Target, phosphoenolpyruvate--glycerone phosphotransferase (Terrabacteria group): MIGLAIISHSEKLAEGAAELTREMAQDVPVSFAGGTVDGRLGSSLEKIICAIESVYSDDGVIILFDLGSSVMTAEVAIENMEEYKRSKIHIVDAPLVEGAIVAAIEISSGKSIQEVLDTLKAYKLNKY

Starting design, a 64-residue minibinder: GAREREEYIEEAKARLRKKKVSPFAYDFFIDFLRSPPFPPARAVTESFLARQDELDERRRRAAQ

This is the structural model for those sequences.
Amino acid sequence: MIGLAIISHSEKLAEGAAELTREMAQDVPVSFAGGTVDGRLGSSLEKIICAIESVYSDDGVIILFDLGSSVMTAEVAIENMEEYKRSKIHIVDAPLVEGAIVAAIEISSGKSIQEVLDTLKAYKLNKY
Amino acid sequence: GAREREEYIEEAKARLRKKKVSPFAYDFFIDFLRSPPFPPARAVTESFLARQDELDERRRRAAQ
């Protein structure tokens, strides 16, 4: 099953987004990471790696993030993984909460990774 | 157009109430369907409702 990893500068925000996402699709693997190791606002490479690996399968992982600065840390996290996993991990530029919920519903419905990614393109932060 | 979207939203409200979804799920879908882009939002909403129907059917079979 495709996994979701929710990444934020705030552990509380990431956890809350995961709570809402799990409410909408209880069977989907959802992880979260946020904050520094010592609990401040920021990023932890180790926490992000653990969050991605905890939901990883051959079906892949979708990463949702709060701010553009989280993307760089998430990219480093992916590069710290075994090479065969890297192509199956996707960072998606969609709204954090809405994107996570939409992705979870699509995964729960049995959609492929490409179908889920295509749906999320409709919700890029490019306003119409 | 906008008339078709509002007609679907009213139908969706009734379906969501019948499924007794959480207050959050109800609010999410109503707001979601009112926000562009509508055709993808409708498709995602239908996927959710179809999944709820499937889960209800599984529960009925397990109760017999």

The site was largely helical, with a nonpolar patch (target L20, M24, I101, V102, I105, A122 and Y123) accompanied by polar residues (target E23, D27, E98, E106 and S108). The binder met it with helices 2 and 3 and neighboring loops. All structures and effects described here were computed predictions, not measurements. Each variant was compared with the template, meaning the best design up to that point. Mutations always refer to the binder.

## Variant 1: F24Y

Binder F24, in helix 2, rested against target L20, M24 and I101. Modeling suggested that F24Y cost much of the affinity. No reliable binding mode emerged, possibly because the added hydroxyl lacked a partner among these nonpolar side chains.

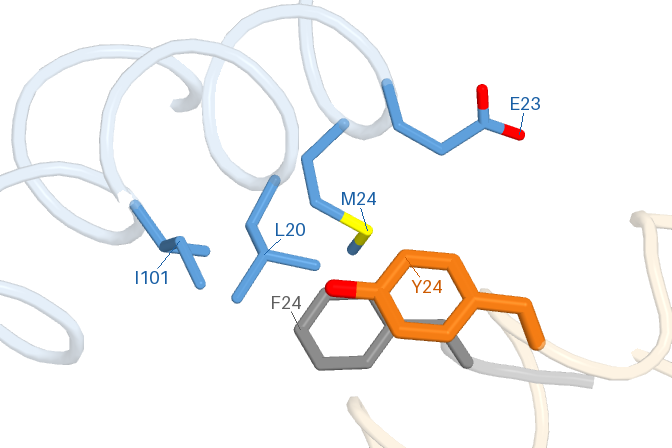
F24Y beside target L20, E23, M24 and I101, with the old side chain gray, the new one orange and target residues blue. Only one of the repeated predictions is pictured each time, with dashes for its possible hydrogen bonds; the description keeps to bonds found in a majority of the models.

## Variant 2: F28H/R51Q

Binder F28 (helix 2) contacted target M24, E98 and I101, while R51 (helix 3) formed a salt bridge with target D27 and a hydrogen bond with S108. F28H/R51Q read as a large loss in predicted affinity. The variant's placement was uncertain, and either the more polar ring or the missing charge could have been responsible.

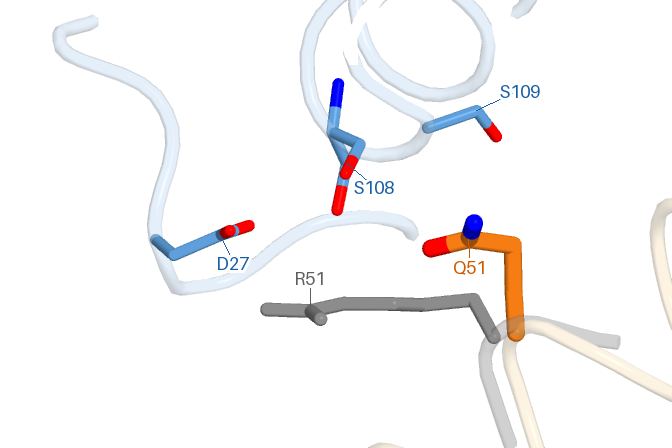
R51Q, overlaid on the template's pose, near target D27, S108 and S109.

## Variant 3: P37I/F48Q

Binder loop residue P37 lay against target A122 and Y123, and F48 (helix 3) against target I105. For P37I/F48Q, the prediction was much weaker binding. No dependable complex formed. Isoleucine may have loosened the loop, or glutamine may have covered a nonpolar surface poorly.

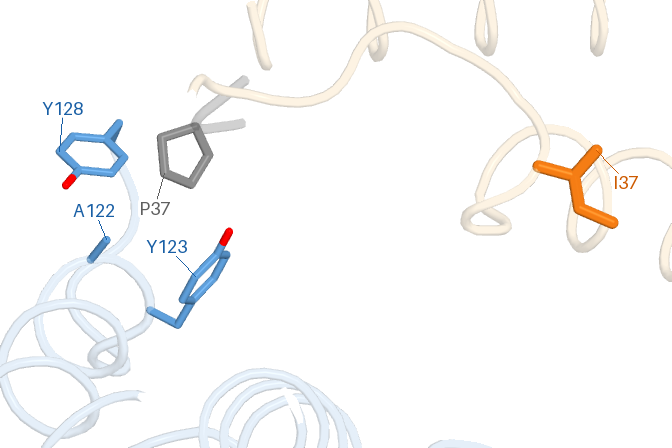
P37I, overlaid on the template's pose, near target A122, Y123 and Y128.

## Variant 4: P40A/F48L

In binder helix 3, P40 touched target A122 and Y123, and F48 touched target I105. Once P40A/F48L was made, the modeled interaction was undermined. The new contacts could not be assigned, but both side chains shrank and plausibly buried less surface.

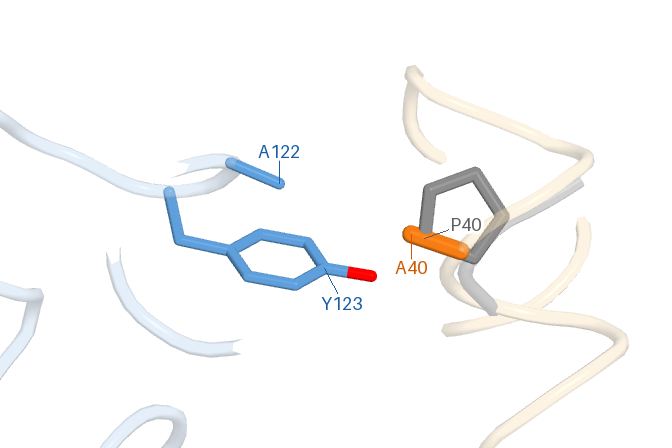
P40A beside target A122 and Y123.

## Variant 5: A25D/F48R

Binder A25 (helix 2) sat against target M24, and binder F48 against target I105. A25D/F48R sharply reduced predicted binding. The binder's orientation was unresolved. Both mutations introduced charge opposite nonpolar residues, where shedding water would probably be costly.

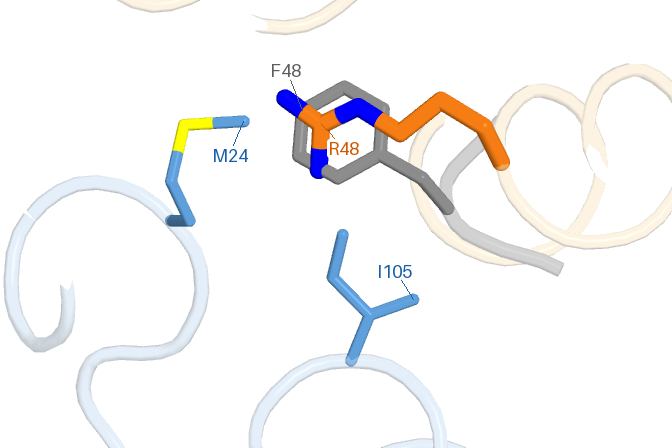
F48R, overlaid on the template's pose, near target M24 and I105.

## Variant 6: F32V/V44W

Binder F32 (helix 2) contacted target V102 and Y123, and V44 (helix 3) contacted target V102 and I105. Modeling indicated a large loss of affinity upon F32V/V44W. No trustworthy arrangement resulted. Valine may have left a gap, or tryptophan may have crowded the interface.

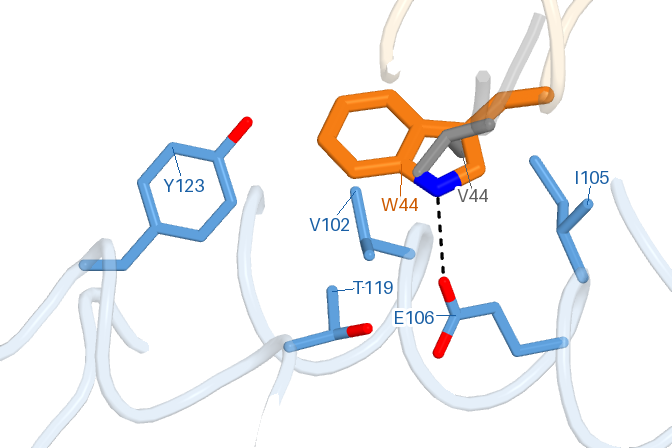
V44W among target V102, I105, E106, T119 and Y123.

## Variant 7: F32L/R51K

Binder F32 leaned on target V102 and Y123, while binder R51 engaged target D27 and S108. The computed result for F32L/R51K was a gain in affinity, and this variant became the template. L32 kept the same partners, and K51 retained the salt bridge while hydrogen bonding to the backbone of target S108. Both mutations preserved the local chemistry and may have refined the fit, although their contributions were not separated.

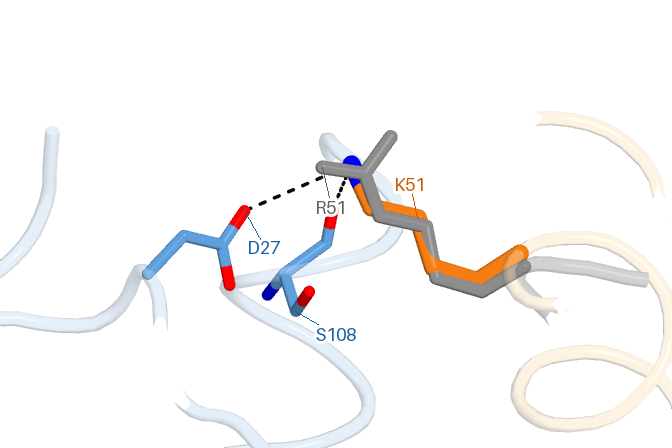
R51K beside target D27 and S108.

## Variant 8: F24Y/L32G

Binder F24 touched target L20, M24 and I101, and binder L32 touched target V102 and Y123. F24Y/L32G was predicted to bind far worse. Its docking was uncertain. F24Y alone had already been damaging, so any further cost of glycine, which lacks a side chain and tends to destabilize helices, could not be judged.

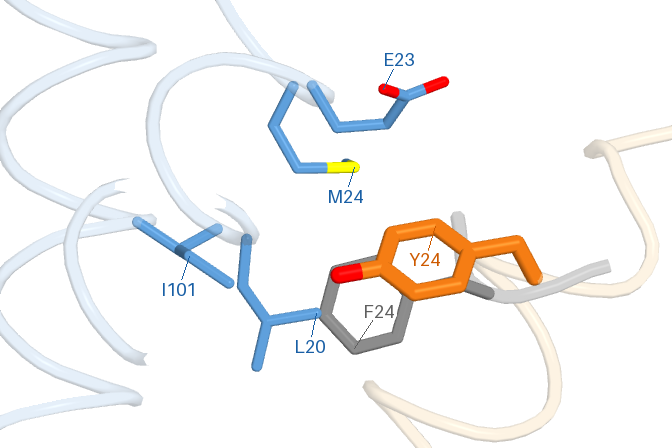
F24Y near target L20, E23, M24 and I101.

## Variant 9: F48I/K51L

Binder F48 covered target I105, and binder K51 bonded with target D27 and S108. With F48I/K51L in place, the modeled interaction was severely weakened. No clear binding geometry remained. Leucine could not supply lysine's polar bonds, and isoleucine may have lacked the ring's reach.

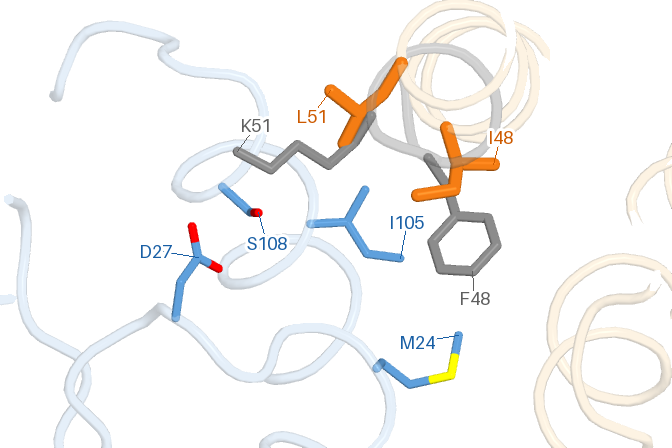
F48I and K51L with target M24, D27, I105 and S108.

## Variant 10: P40E/A41Y

Early in binder helix 3, P40 contacted target A122 and Y123, while A41 only grazed the latter. P40E/A41Y reduced predicted binding. Y41 settled against target Y123, but E40 scarcely reached the proline's partners, and binder L32 lost target V102 and Y123. The added contact apparently did not repay the disturbed packing.

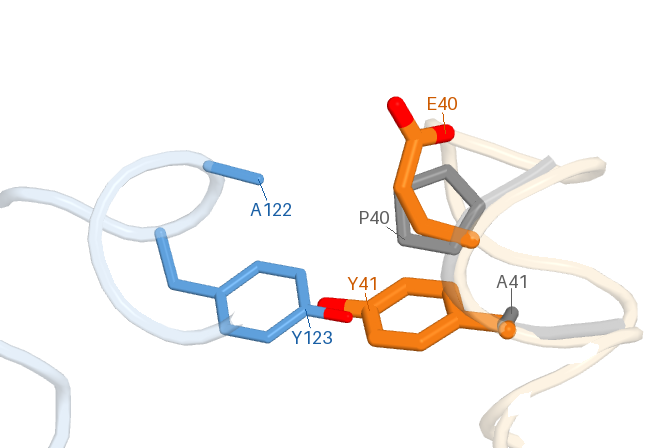
P40E and A41Y beside target A122 and Y123.

## Variant 11: L32K

Binder L32 lay against target V102 and Y123. Modeling suggested that affinity fell steeply upon L32K. The complex could not be placed reliably, consistent with a charged side chain being unsuited to this nonpolar contact.

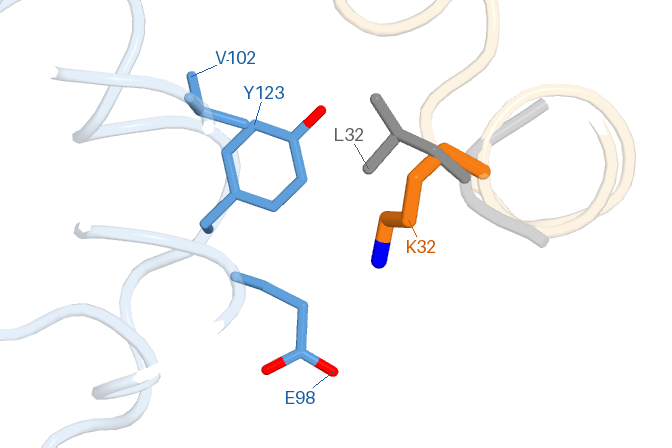
L32K near target E98, V102 and Y123.

## Variant 12: D56E

Binder D56, in helix 3, had no persistent target contact. D56E made no real difference to predicted affinity and was not kept. E56 likewise found no partner, and the charge was unchanged, which probably explained the result.

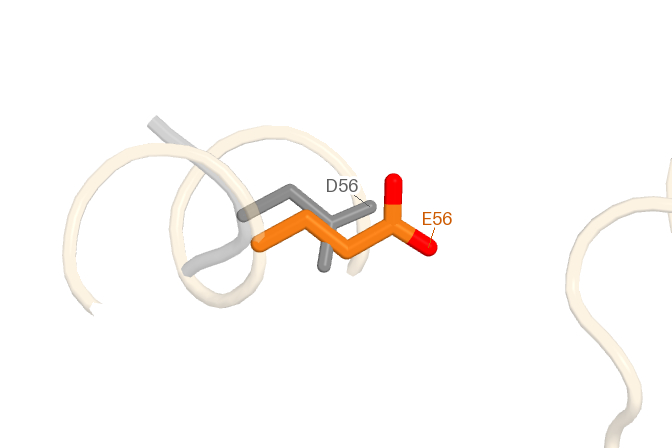
D56E, with no target residue close enough to draw.

## Variant 13: A41V/F48V

Binder A41 brushed target Y123, and binder F48 rested on target I105. For A41V/F48V, the computed verdict was much poorer binding. Its contacts were indeterminate. Every replacement of F48 had fared badly, suggesting a need for its large ring, although none was tested alone.

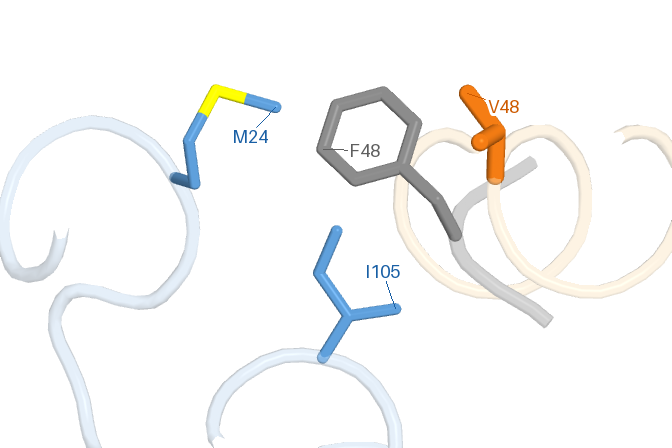
F48V beside target M24 and I105.

## Variant 14: L55I/A63R

Binder L55 and A63, late in helix 3, had no lasting contact with the target. After L55I/A63R, the modeled interaction was about as strong as before, and the template stayed. Neither new residue engaged the target, so this stretch appeared to lie outside the interface.

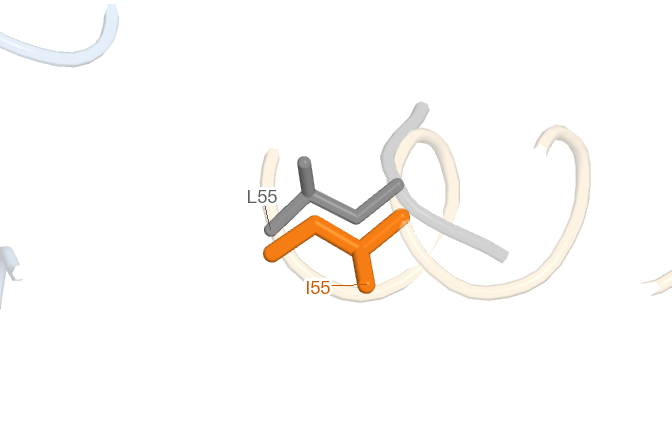
L55I, with no target residue within drawing range.

## Variant 15: F28W/F29A

In binder helix 2, F28 contacted target M24, E98 and I101, and F29 contacted target M24 and I105. F28W/F29A greatly reduced predicted binding. W28 exchanged target E98 for I105, and A29 made no stable contact. Binder F24 gained target E23, but binder K51 lost its hydrogen bond to target S108. Redistributing bulk may have shifted the binder unfavorably.

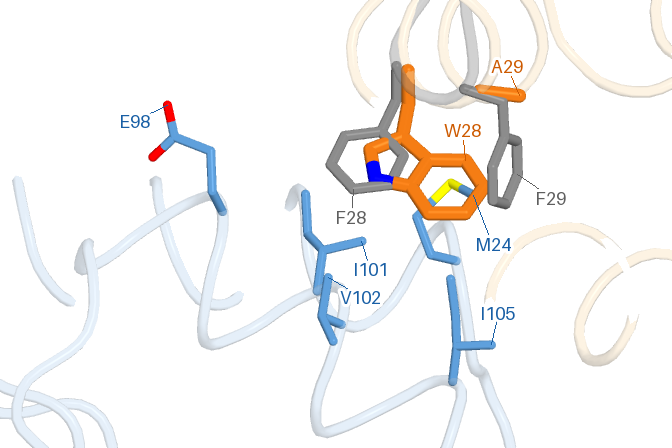
F28W and F29A among target M24, E98, I101, V102 and I105.

## Variant 16: F29V/S35L

Binder F29 touched target M24 and I105, whereas binder loop residue S35 had no regular partner. Modeling suggested that F29V/S35L increased affinity, and both mutations entered the template. V29 only skimmed target M24, but L35 reached target Y123. Binder F24 gained target E23, while binder P40 lost target Y123. The new nonpolar loop contact may have outweighed the loss of the ring, though neither mutation was isolated.

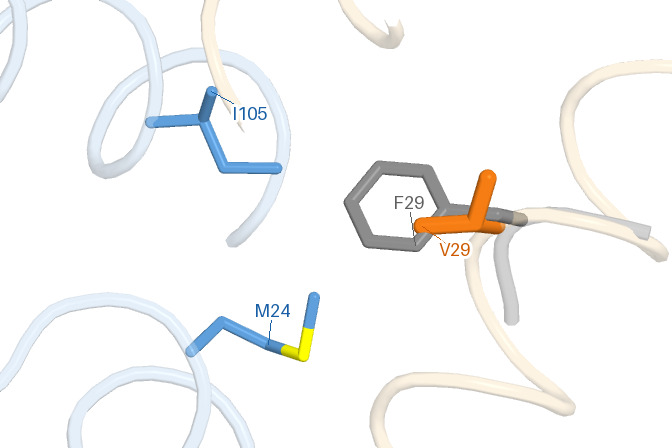
F29V beside target M24 and I105.

## Variant 17: D31H

Binder D31, in helix 2, made no consistent target contact. D31H read as a gain in predicted affinity and was carried forward. H31 lay against target E98 and hydrogen bonded to it. Histidine probably helped by replacing a negative charge near that glutamate with a hydrogen bond donor.

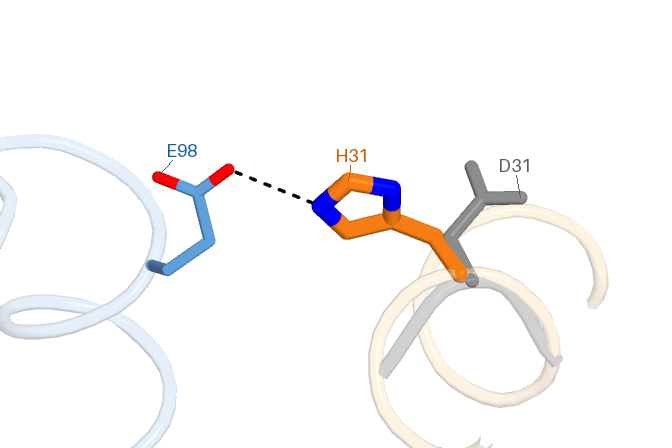
D31H beside target E98.

## Variant 18: F28L/V44Y

Binder F28 contacted target M24, E98 and I101, and binder V44 contacted target V102, I105 and E106. The prediction for F28L/V44Y was far weaker binding. L28 lost target E98, while Y44 gave up target I105 and gained packing and a hydrogen bond with Y123. Binder L32 traded target Y123 for E98, binder F24 lost target I101, and binder P40 lost target A122. The altered side-chain sizes seemed to unsettle packing across the interface.

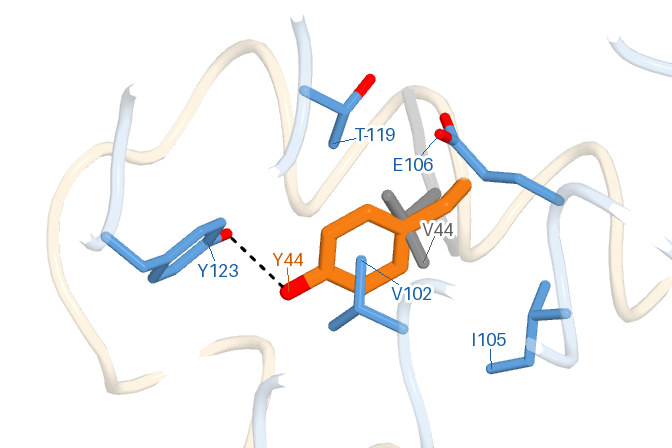
V44Y among target V102, I105, E106, T119 and Y123.

## Overall ranking and site preferences

Variant 17, carrying F29V/D31H/F32L/S35L/R51K, ranked highest. It had a confidently modeled interface and was predicted to bind far better than the starting design.

Its sequence: GAREREEYIEEAKARLRKKKVSPFAYDFVIHLLRLPPFPPARAVTESFLAKQDELDERRRRAAQ

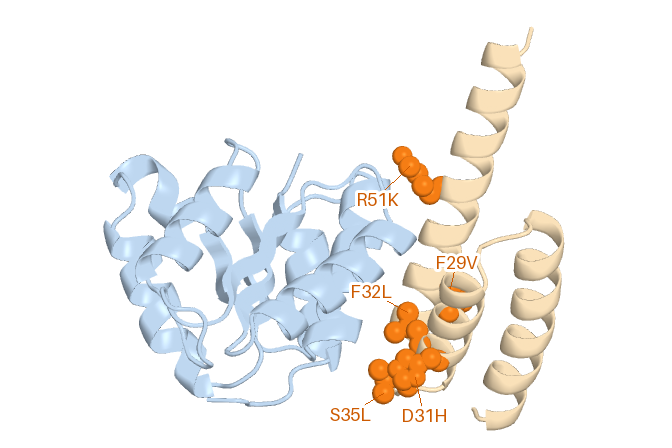
The whole final complex, with the target pale blue, the binder pale orange and side chains that differ from the start as orange spheres.

The predictions favored a closely fitted nonpolar core: binder F24 and F28 over target M24 and I101, small A25 beside them, L32 against target V102 and Y123, and compact V44 with aromatic F48 over target I105. Binder L35, P37 and P40 extended this surface toward target A122 and Y123, while position 29 did not require a ring. Around the core, they favored complementary polar groups, with binder S22 at target E23, binder H31 at target E98, and a positive residue at binder position 51 for target D27.

They disfavored tyrosine at binder position 24 and lysine at 32. Paired mutations also argued, less directly, against replacing F28, F48 or the interface prolines, enlarging V44, charging A25, shrinking L32 or neutralizing position 51. The changes tried at binder positions 55, 56 and 63 offered no predicted benefit.